# A minibinder against a mycobacterial Ig-like domain protein

The target was an Ig-like domain-containing protein from Mycobacterium, possibly one domain of the full protein.

Target sequence: MMLSRASAGFVAAFAITALAAPEPTAHADGLEFFQTPSGNIGCGIGPMEGSAFAGCEIREHSYPLPPRPSPCMGAWGSRISMHQGAPAQMTCHSDTILGTGYPVLQYGQSRSFNSITCESQESGITCTDHSTGHYFRLSRDAYELH

Starting minibinder, 92 residues: EVTIDASGGPPFREIEVDARRESARALGLSEAEFRRAFRAGGAAEYDPATNSLTLVMPDPDDPDRPRRLRLRFRGGPPLDPRELFLLANHLR

Co-folded model of the target and the binder:
């Protein structure tokens, strides 16, 4: 009459399943991607290591470029990123987030995460970190890094 | 060259944290030092044929010879553009 013995095997499987599921899925679904109505600019906004991030890429532009960093072997001049709490900066990249059919952020509309808001206007995209005042603007004709 | 286990597949799981930590270790840097160096002018180039990411960044001791480190992702499909975007900005 020793039927009170539960199977201990479930405990090990439970622990592995819990670790594999929540963390990776949260990172994958964390950033919200969107594009301007013309599709010339694509952006992602969302969590980054318990804080916030926004970054944008532009397909076609006519603005003058800052000097290319010597280690940059990819595209330069088309992508700006900003971590919450830090100034915006232009970044070197070899990939693209353009042309993926993201939801359109119509002119006058915005997306926010934590203190960062990105707003779409006919003049381009502006992403602002309201906790610090850092921001960037990106359009065909101009960029601003702050 | 550093090999990163991606057998859980995309989207990324734990490898974002592991990628920055392993890159810093391979270069003999703290994670904070790695981020500072990479932000100073670093670039990440992805090769889908080998599922690898090549990091290039300034070397303050030799400005004419950038540091290079190859991260190879093993056990999963090629990274998609959203995963590359996340990873590249996580390294910064």
């Amino acid at each position: 009459m020793m039927l009170s013995r539960a199977s201990a095997g479930f405990v090990a499987a439970f622990a592995i399943t819990a670790l594999a599921a929540p963390e990776p899925t949260a990172h994958a679904d964390g950033l919200e991607f969107f594009q301007t109505p013309s599709g010339n600019i694509g952006c992602g906004i969302g969590p980054m290591e318990g804080s916030a991030f926004a970054g944008c890429e532009i397909r076609e532009h006519s603005y003058p470029l800052p000097p290319r960093p010597s280690p940059c072997m990819g595209a330069w001049g088309s992508r700006i990123s900003m971590h919450q709490g830090a100034p915006a900066q232009m970044t070197c990249h070899s990939d693209t987030i353009l042309g993926t059919g993201y939801p359109v952020l119509q002119y006058g509309q915005s997306r926010s995460f934590n203190s960062i808001t990105c707003e779409s206007q006919e003049s381009g995209i502006t992403c602002t970190d309201h906790s610090t005042g850092h921001y960037f603007r990106l359009s065909r004709d101009a960029y601003e890094l702050h | 060259e550093v090999t990163i286990d991606a057998s859980g597949g995309p989207p990324f799981r734990e490898i974002e944290v592991d990628a920055r930590r392993e890159s810093a270790r391979a270069l003999g840097l703290s994670e904070a030092e790695f981020r500072r160096a990479f932000r100073a002018g670093g670039a990440a180039e992805y090769d889908p044929a080998t599922n690898s990411l090549t990091l290039v960044m300034p070397d303050p001791d030799d400005p004419d010879r950038p540091r290079r480190l190859r991260l190879r992702f093993r056990g999963g499909p090629p990274l998609d553009p959203r995963e590359l975007f996340l990873l590249a900005n996580h390294l910064r």

The site combined a strand surface, including target F33, F53, G55, S81 and H83, with loops bearing L31, E49, P71 and C92 to I97. The binder met it mainly through its third helix and second strand. All structures and binding outcomes here were computed predictions, with nothing measured in an assay. Each round modified the template, the best design so far, and was compared with it.

## Round 1: A44G/R82G

A44G/R82G was predicted to destabilize the complex greatly. In the template, the backbone of binder strand residue A44 hydrogen-bonded to target S94, while R82, in the third helix, packed against target F33 and Y102. The variant had no reliable pose. Glycine removes packing surface and loosens both strands and helices, so either substitution could have contributed.

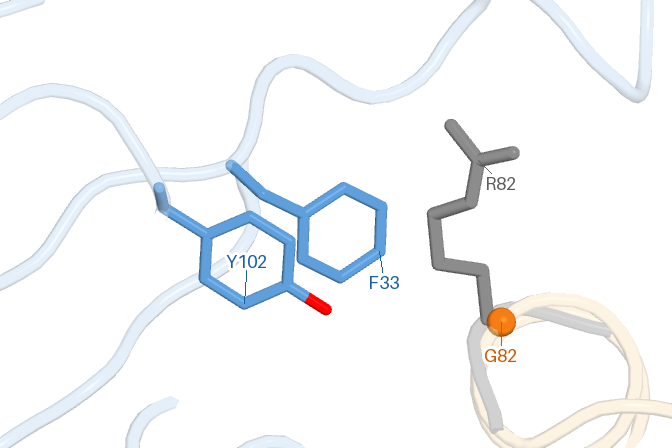
R82G laid onto the template's pose near target F33 and Y102, with the old side chain gray, the new one orange and target residues blue. Each close-up shows one of several predicted models, with close polar atoms joined by dashes; only those that persist from model to model count as bonds in the text.

## Round 2: A43W/A44Q/R92Y

A43W/A44Q/R92Y left predicted stability essentially unchanged, and the starting design remained the template. On the binder's second strand, W43 extended alanine's contact with target C92 across target P71 to G74 and hydrogen-bonded to the P71 backbone. Binder Q44 kept the backbone bond to target S94. Terminal Y92 still lay against target T91 but lacked arginine's bond to the target C92 backbone. Binder Y46 also lost its bond to target S94, and binder V56 its packing with target P71, so gains and losses may have cancelled.

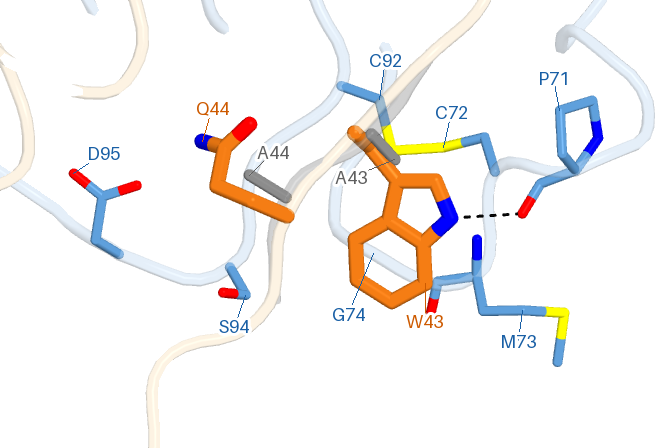
A43W/A44Q with target P71 to G74, C92, S94 and D95.

## Round 3: E14K/R92V

A large predicted destabilization followed E14K/R92V, and no binding mode was clear. Binder E14, in the first helix, had no persistent target contact. Valine could not reproduce binder R92's side-chain bond to target C92, but round 2 had tolerated that loss, so the contacts left this result unexplained.

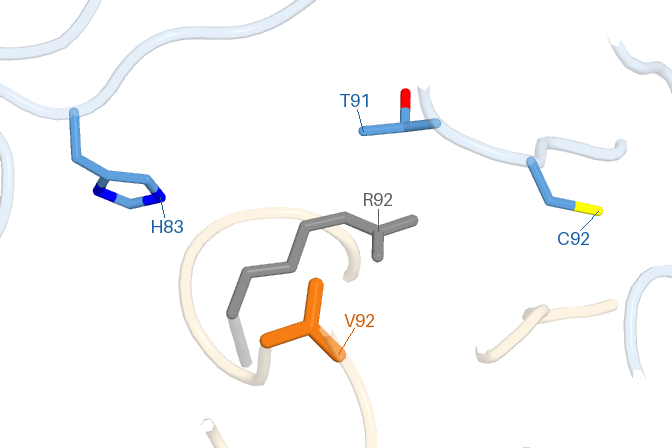
R92V laid onto the template's pose beside target H83, T91 and C92.

## Round 4: F12W/R82Q/N89W

F12W/R82Q/N89W was predicted to destabilize the complex severely, leaving its placement uncertain. Binder F12 had no lasting target contact. In the third helix, R82 had rested against target F33 and Y102, while N89 touched target F53 and bonded through its backbone to target H83. Glutamine may have offered too little reach, or tryptophan at 89 too much bulk.

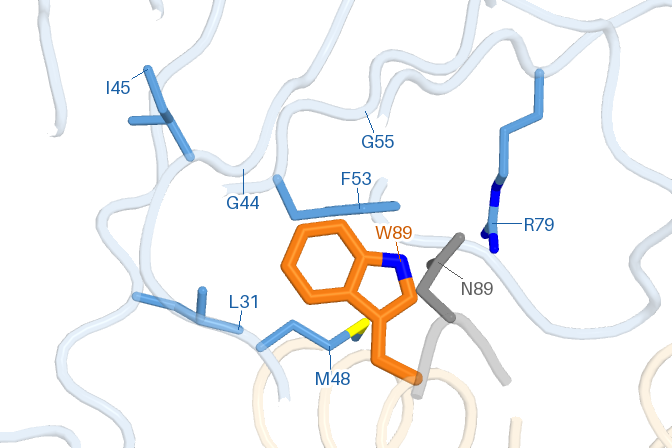
N89W among target L31, M48, F53 and R79.

## Round 5: E16I/A43R/E45L

With E16I/A43R/E45L, the modelled complex was far less stable and could not be posed reliably. Binder E16 had no regular target partner, whereas strand residues A43 and E45 had touched target C92 and target M73/S94, respectively. Since position 43 had accommodated tryptophan, arginine's charge was a likelier problem than its size, though no substitution was isolated.

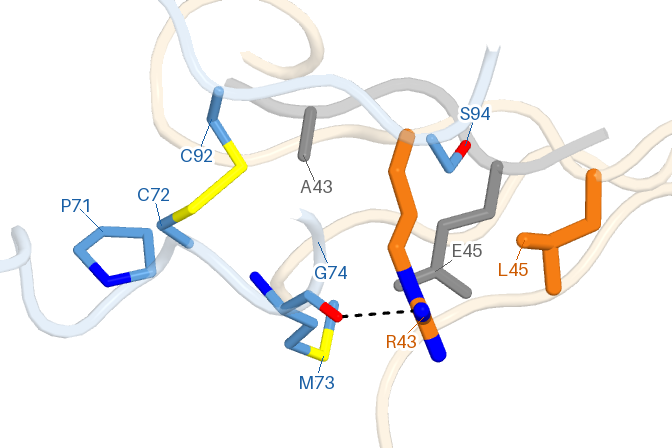
A43R/E45L near target P71, M73, C92 and S94.

## Round 6: R13W/Y46L

R13W/Y46L strongly destabilized the predicted complex, with no dependable pose. Binder R13, in the first helix, had no sustained target contact, and strand residue Y46 bonded to target S94 through its backbone. Leucine retains those backbone atoms, so the contacts offered no direct explanation.

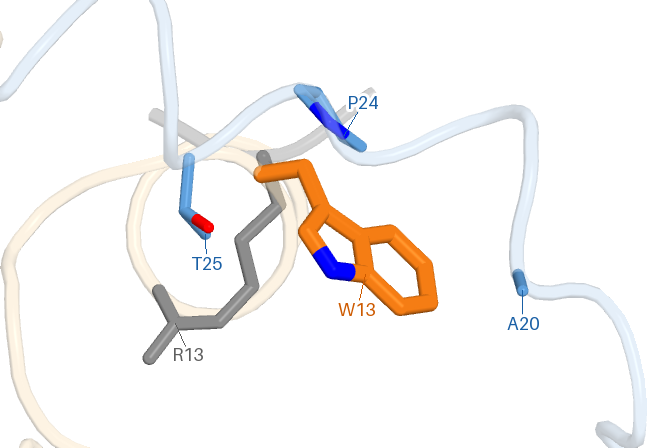
R13W with target A20, P24 and T25.

## Round 7: L84Y/N89Y/R92Q

Predicted stability fell steeply with L84Y/N89Y/R92Q, and docking became uncertain. Binder L84, N89 and R92 had lain against target D95, F53 and T91, respectively. As in round 4, an aromatic ring at binder position 89 may have crowded the strand surface, although the other substitutions could also have mattered.

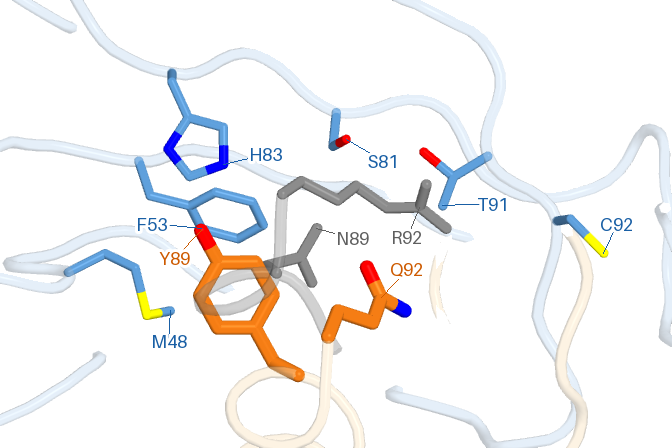
N89Y/R92Q near target F53, S81, H83 and T91.

## Round 8: R20Q/P63L/F85L

R20Q/P63L/F85L was predicted to destabilize the complex markedly, and no convincing pose emerged. Glutamine removed the charge behind binder R20's salt bridge to target E49, while binder loop residue P63 had no stable target contact. Binder F85 had nestled among target L31, F33, F53, G55, R79 and I97, a largely hydrophobic pocket that leucine might have underfilled.

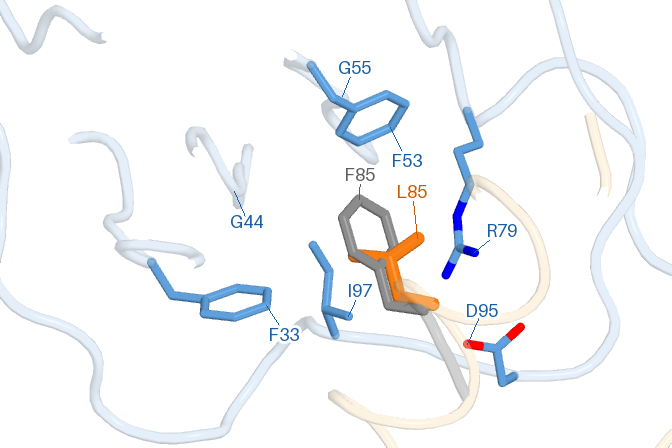
F85L laid onto the template's pose among target F33, F53, G55 and I97.

## Round 9: F12A/Y46F/P81S

The complex was predicted to be greatly destabilized by F12A/Y46F/P81S, and its arrangement was unclear. Binder F12 had no consistent target contact, binder Y46 bonded to target S94 through its backbone, and binder P81 only grazed target D95 to I97. The contacts explained little, though the binder's own fold may have suffered.

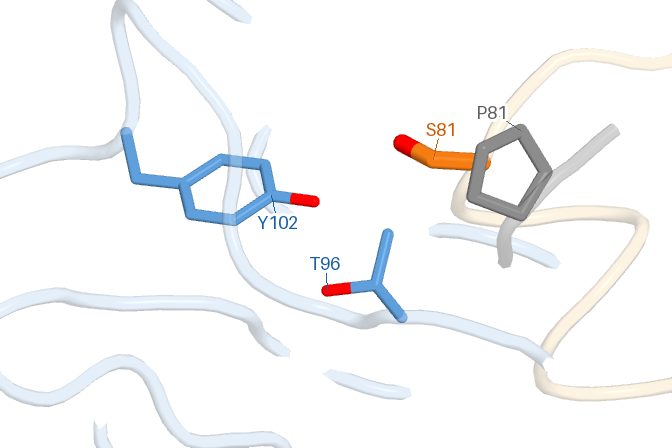
P81S beside target T96 and Y102.

## Round 10: E14P/F85E

E14P/F85E brought a major predicted destabilization, with no trustworthy pose. Binder E14 made no lasting target contact, but proline could have distorted the first helix. Glutamate at binder position 85 replaced the ring between target F33 and F53 with a charge that would be costly to bury.

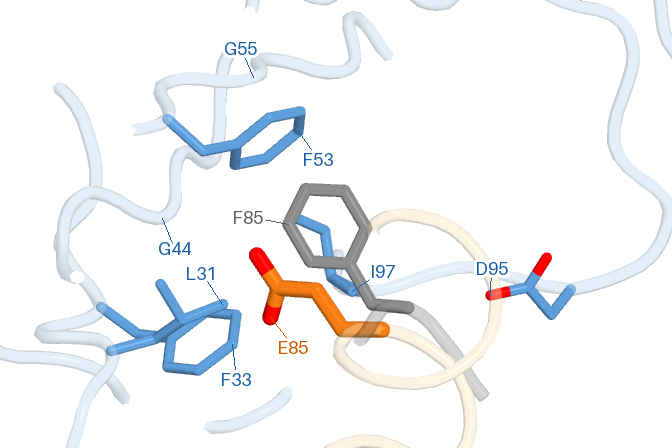
F85E laid onto the template's pose near target L31, F33, F53 and I97.

## Round 11: L84K/R92Y

L84K/R92Y was predicted to destabilize the complex heavily, leaving the binding mode unresolved. Binder L84 had packed against target D95, and binder R92 had contacted target T91 and C92. Round 2 had tolerated R92Y in different company, which cast suspicion on L84K. Leucine's packing may have mattered more than any charge pairing lysine could offer.

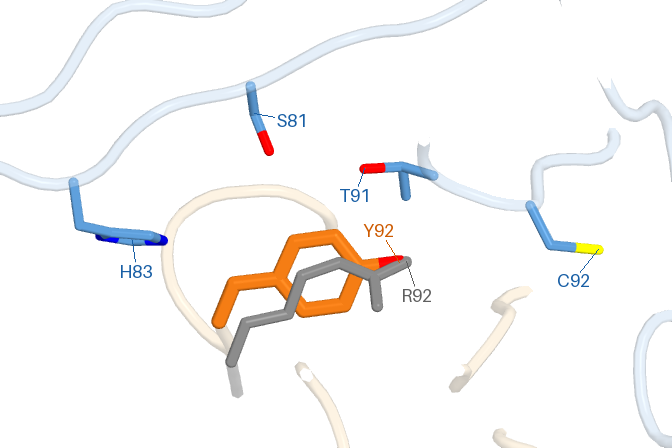
R92Y near target S81, H83, T91 and C92.

## Round 12: E16V/H90Y

E16V/H90Y was predicted to stabilize the complex greatly and became the template. Binder position 16 had no steady target contact before or after. At the end of the third helix, H90 had touched and hydrogen-bonded to target E49, whereas Y90 gave up that bond and packed against both target M48 and E49. Binder L86 also reached target M48, and the binder R39 backbone bonded to target Q89. Covering the nonpolar methionine plausibly helped, but E16V's share was unknown.

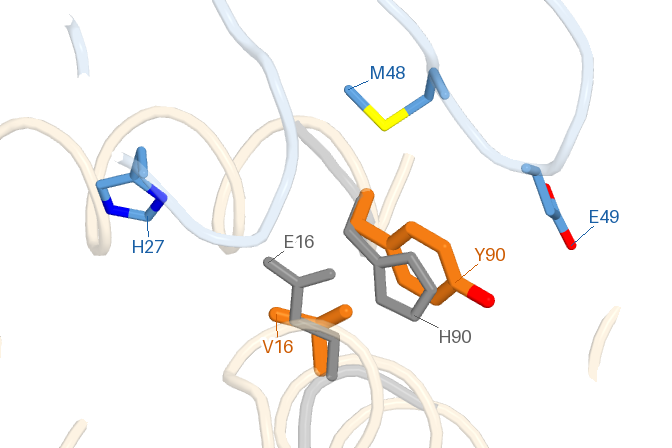
E16V/H90Y with target H27, M48 and E49.

## Round 13: A43R/E45Y/M57Y

A43R/E45Y/M57Y sharply destabilized the modelled complex, which lacked a reliable pose. On the binder's strands, A43 had packed against target C92, while E45 and M57 only brushed target S94 and P71, respectively. Arginine at 43 was again a suspect, although the tyrosines could have disturbed the sheet.

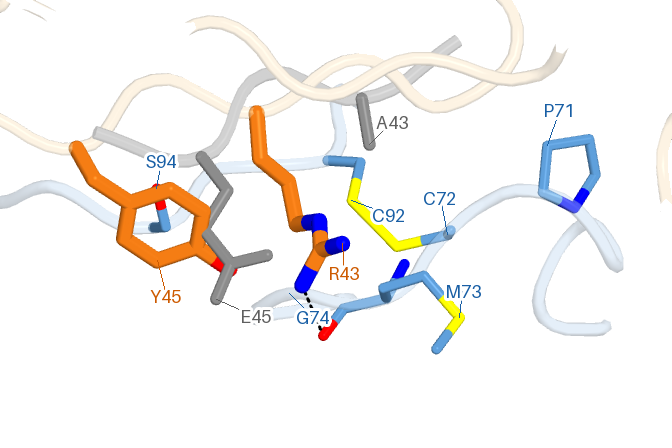
A43R/E45Y near target P71, M73, C92 and S94.

## Round 14: P66V/N89E/Y90M

P66V/N89E/Y90M was predicted to stabilize the complex further and was carried forward. Binder strand position 66 still just skimmed target S70 and P71. Binder E89 kept asparagine's packing with target F53 and its bond to target S81, and bonded to target H83 through its side chain in place of its backbone. Carboxylates are good acceptors for serine and histidine, which may explain part of the gain.

Binder M90 preserved the packing with target M48 and E49, so that contact did not require a ring. Binder R13 gained contact with target D29 and bonds to the target D29 and P47 backbones, while binder L86 lost target M48. No single substitution could be credited.

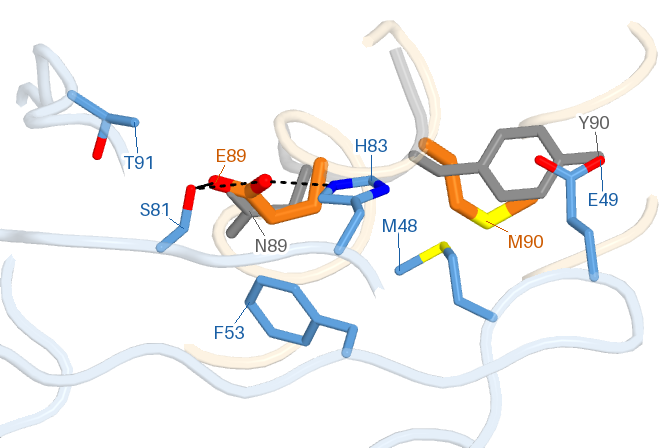
N89E/Y90M with target M48, E49, F53, S81 and H83.

## Round 15: G41E/E45Y/F85I

Under G41E/E45Y/F85I, predicted stability dropped drastically and no pose was convincing. Binder loop residue G41 had lightly touched target P69 and P71, as binder E45 had target M73 and S94. Like leucine earlier, isoleucine at binder position 85 may have fitted the pocket by target F33 and F53 less well than a flat ring.

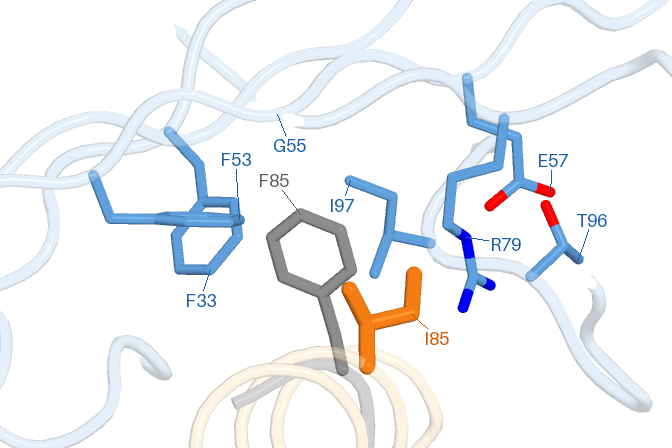
F85I among target F33, F53, G55, R79 and I97.

## Round 16: R39M/A44L

R39M/A44L was predicted to destabilize the complex substantially, although a pose remained. Binder position 39, in the second helix, still only grazed target Q89. Binder L44 made a backbone bond to target S94, which alanine had by then only brushed, but binder F85 lost contact with target L31. A shift at the pocket may have outweighed the restored bond.

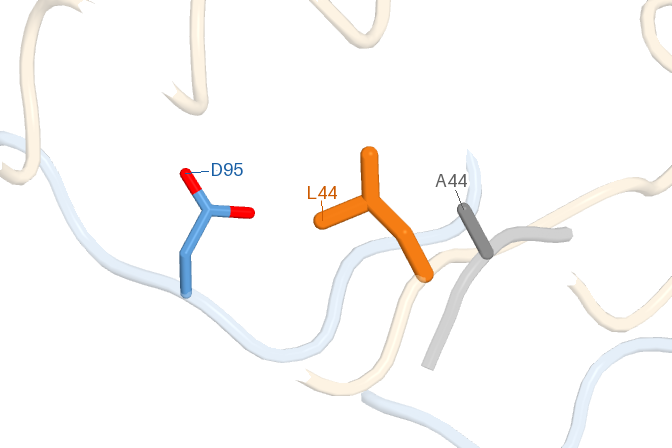
A44L beside target D95.

## Round 17: L84V/L86F/E89K

Severe destabilization was predicted for L84V/L86F/E89K, with no clear placement. In the binder's third helix, L84 had lain against target D95, and L86 against target D29 and L31. Both changed shape, while lysine at 89 reversed the charge facing target S81 and H83 and presumably could not replace glutamate as an acceptor.

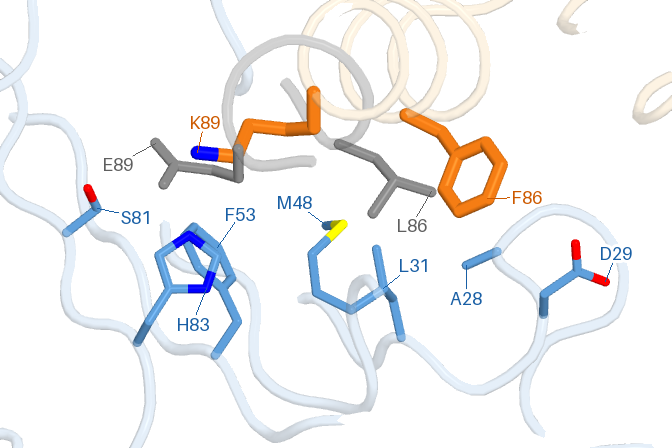
L86F/E89K near target D29, L31, F53, S81 and H83.

## Round 18: R13K/R39L/R82Y

R13K/R39L/R82Y was predicted to destabilize the complex greatly, leaving the pose in doubt. Binder R13 had bonded to target D29 and P47, while binder R39 had only skimmed target Q89. Binder R82 had bonded to target T25 and packed against target F33 and Y102. Neither lysine nor tyrosine reproduces arginine's flat, multiply donating tip, a possible reason for the loss.

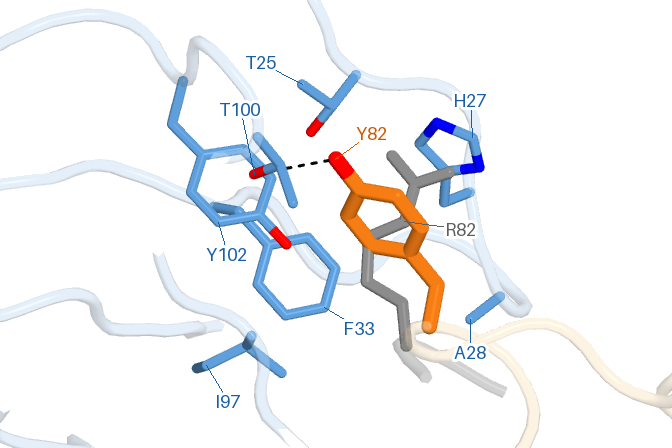
R82Y near target T25, F33, I97 and Y102.

## The final design and what the target favored

The best design came from round 14 and carried E16V/P66V/N89E/H90M relative to the start. Its predicted complex was far more stable, with a confidently modelled interface.

Final sequence: EVTIDASGGPPFREIVVDARRESARALGLSEAEFRRAFRAGGAAEYDPATNSLTLVMPDPDDPDRVRRLRLRFRGGPPLDPRELFLLAEMLR

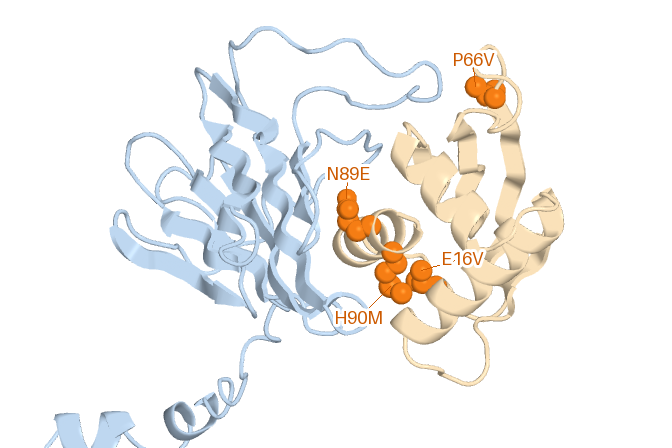
The final complex, with the target pale blue, the binder pale orange and side chains differing from the start as orange spheres.

The predictions favored an interface centred on the binder's third helix, with F85 in the pocket by target F33 and F53, R82 across target F33 and Y102, and leucines at 84 and 86. They also favored glutamate at binder position 89, facing target S81 and H83, and a hydrophobic side chain such as methionine at 90, against target M48. Around this core, binder R13 held the target D29 and P47 backbones, and binder R20 and R35 paired with target E49. Binder A43 packed against target C92, and binder V56 and P58 against target P71.

Because substitutions always came in groups, the warnings remained tentative. The predictions disfavored variants that replaced binder R82, L84 or F85, placed an aromatic ring or lysine at 89, or put arginine at 43.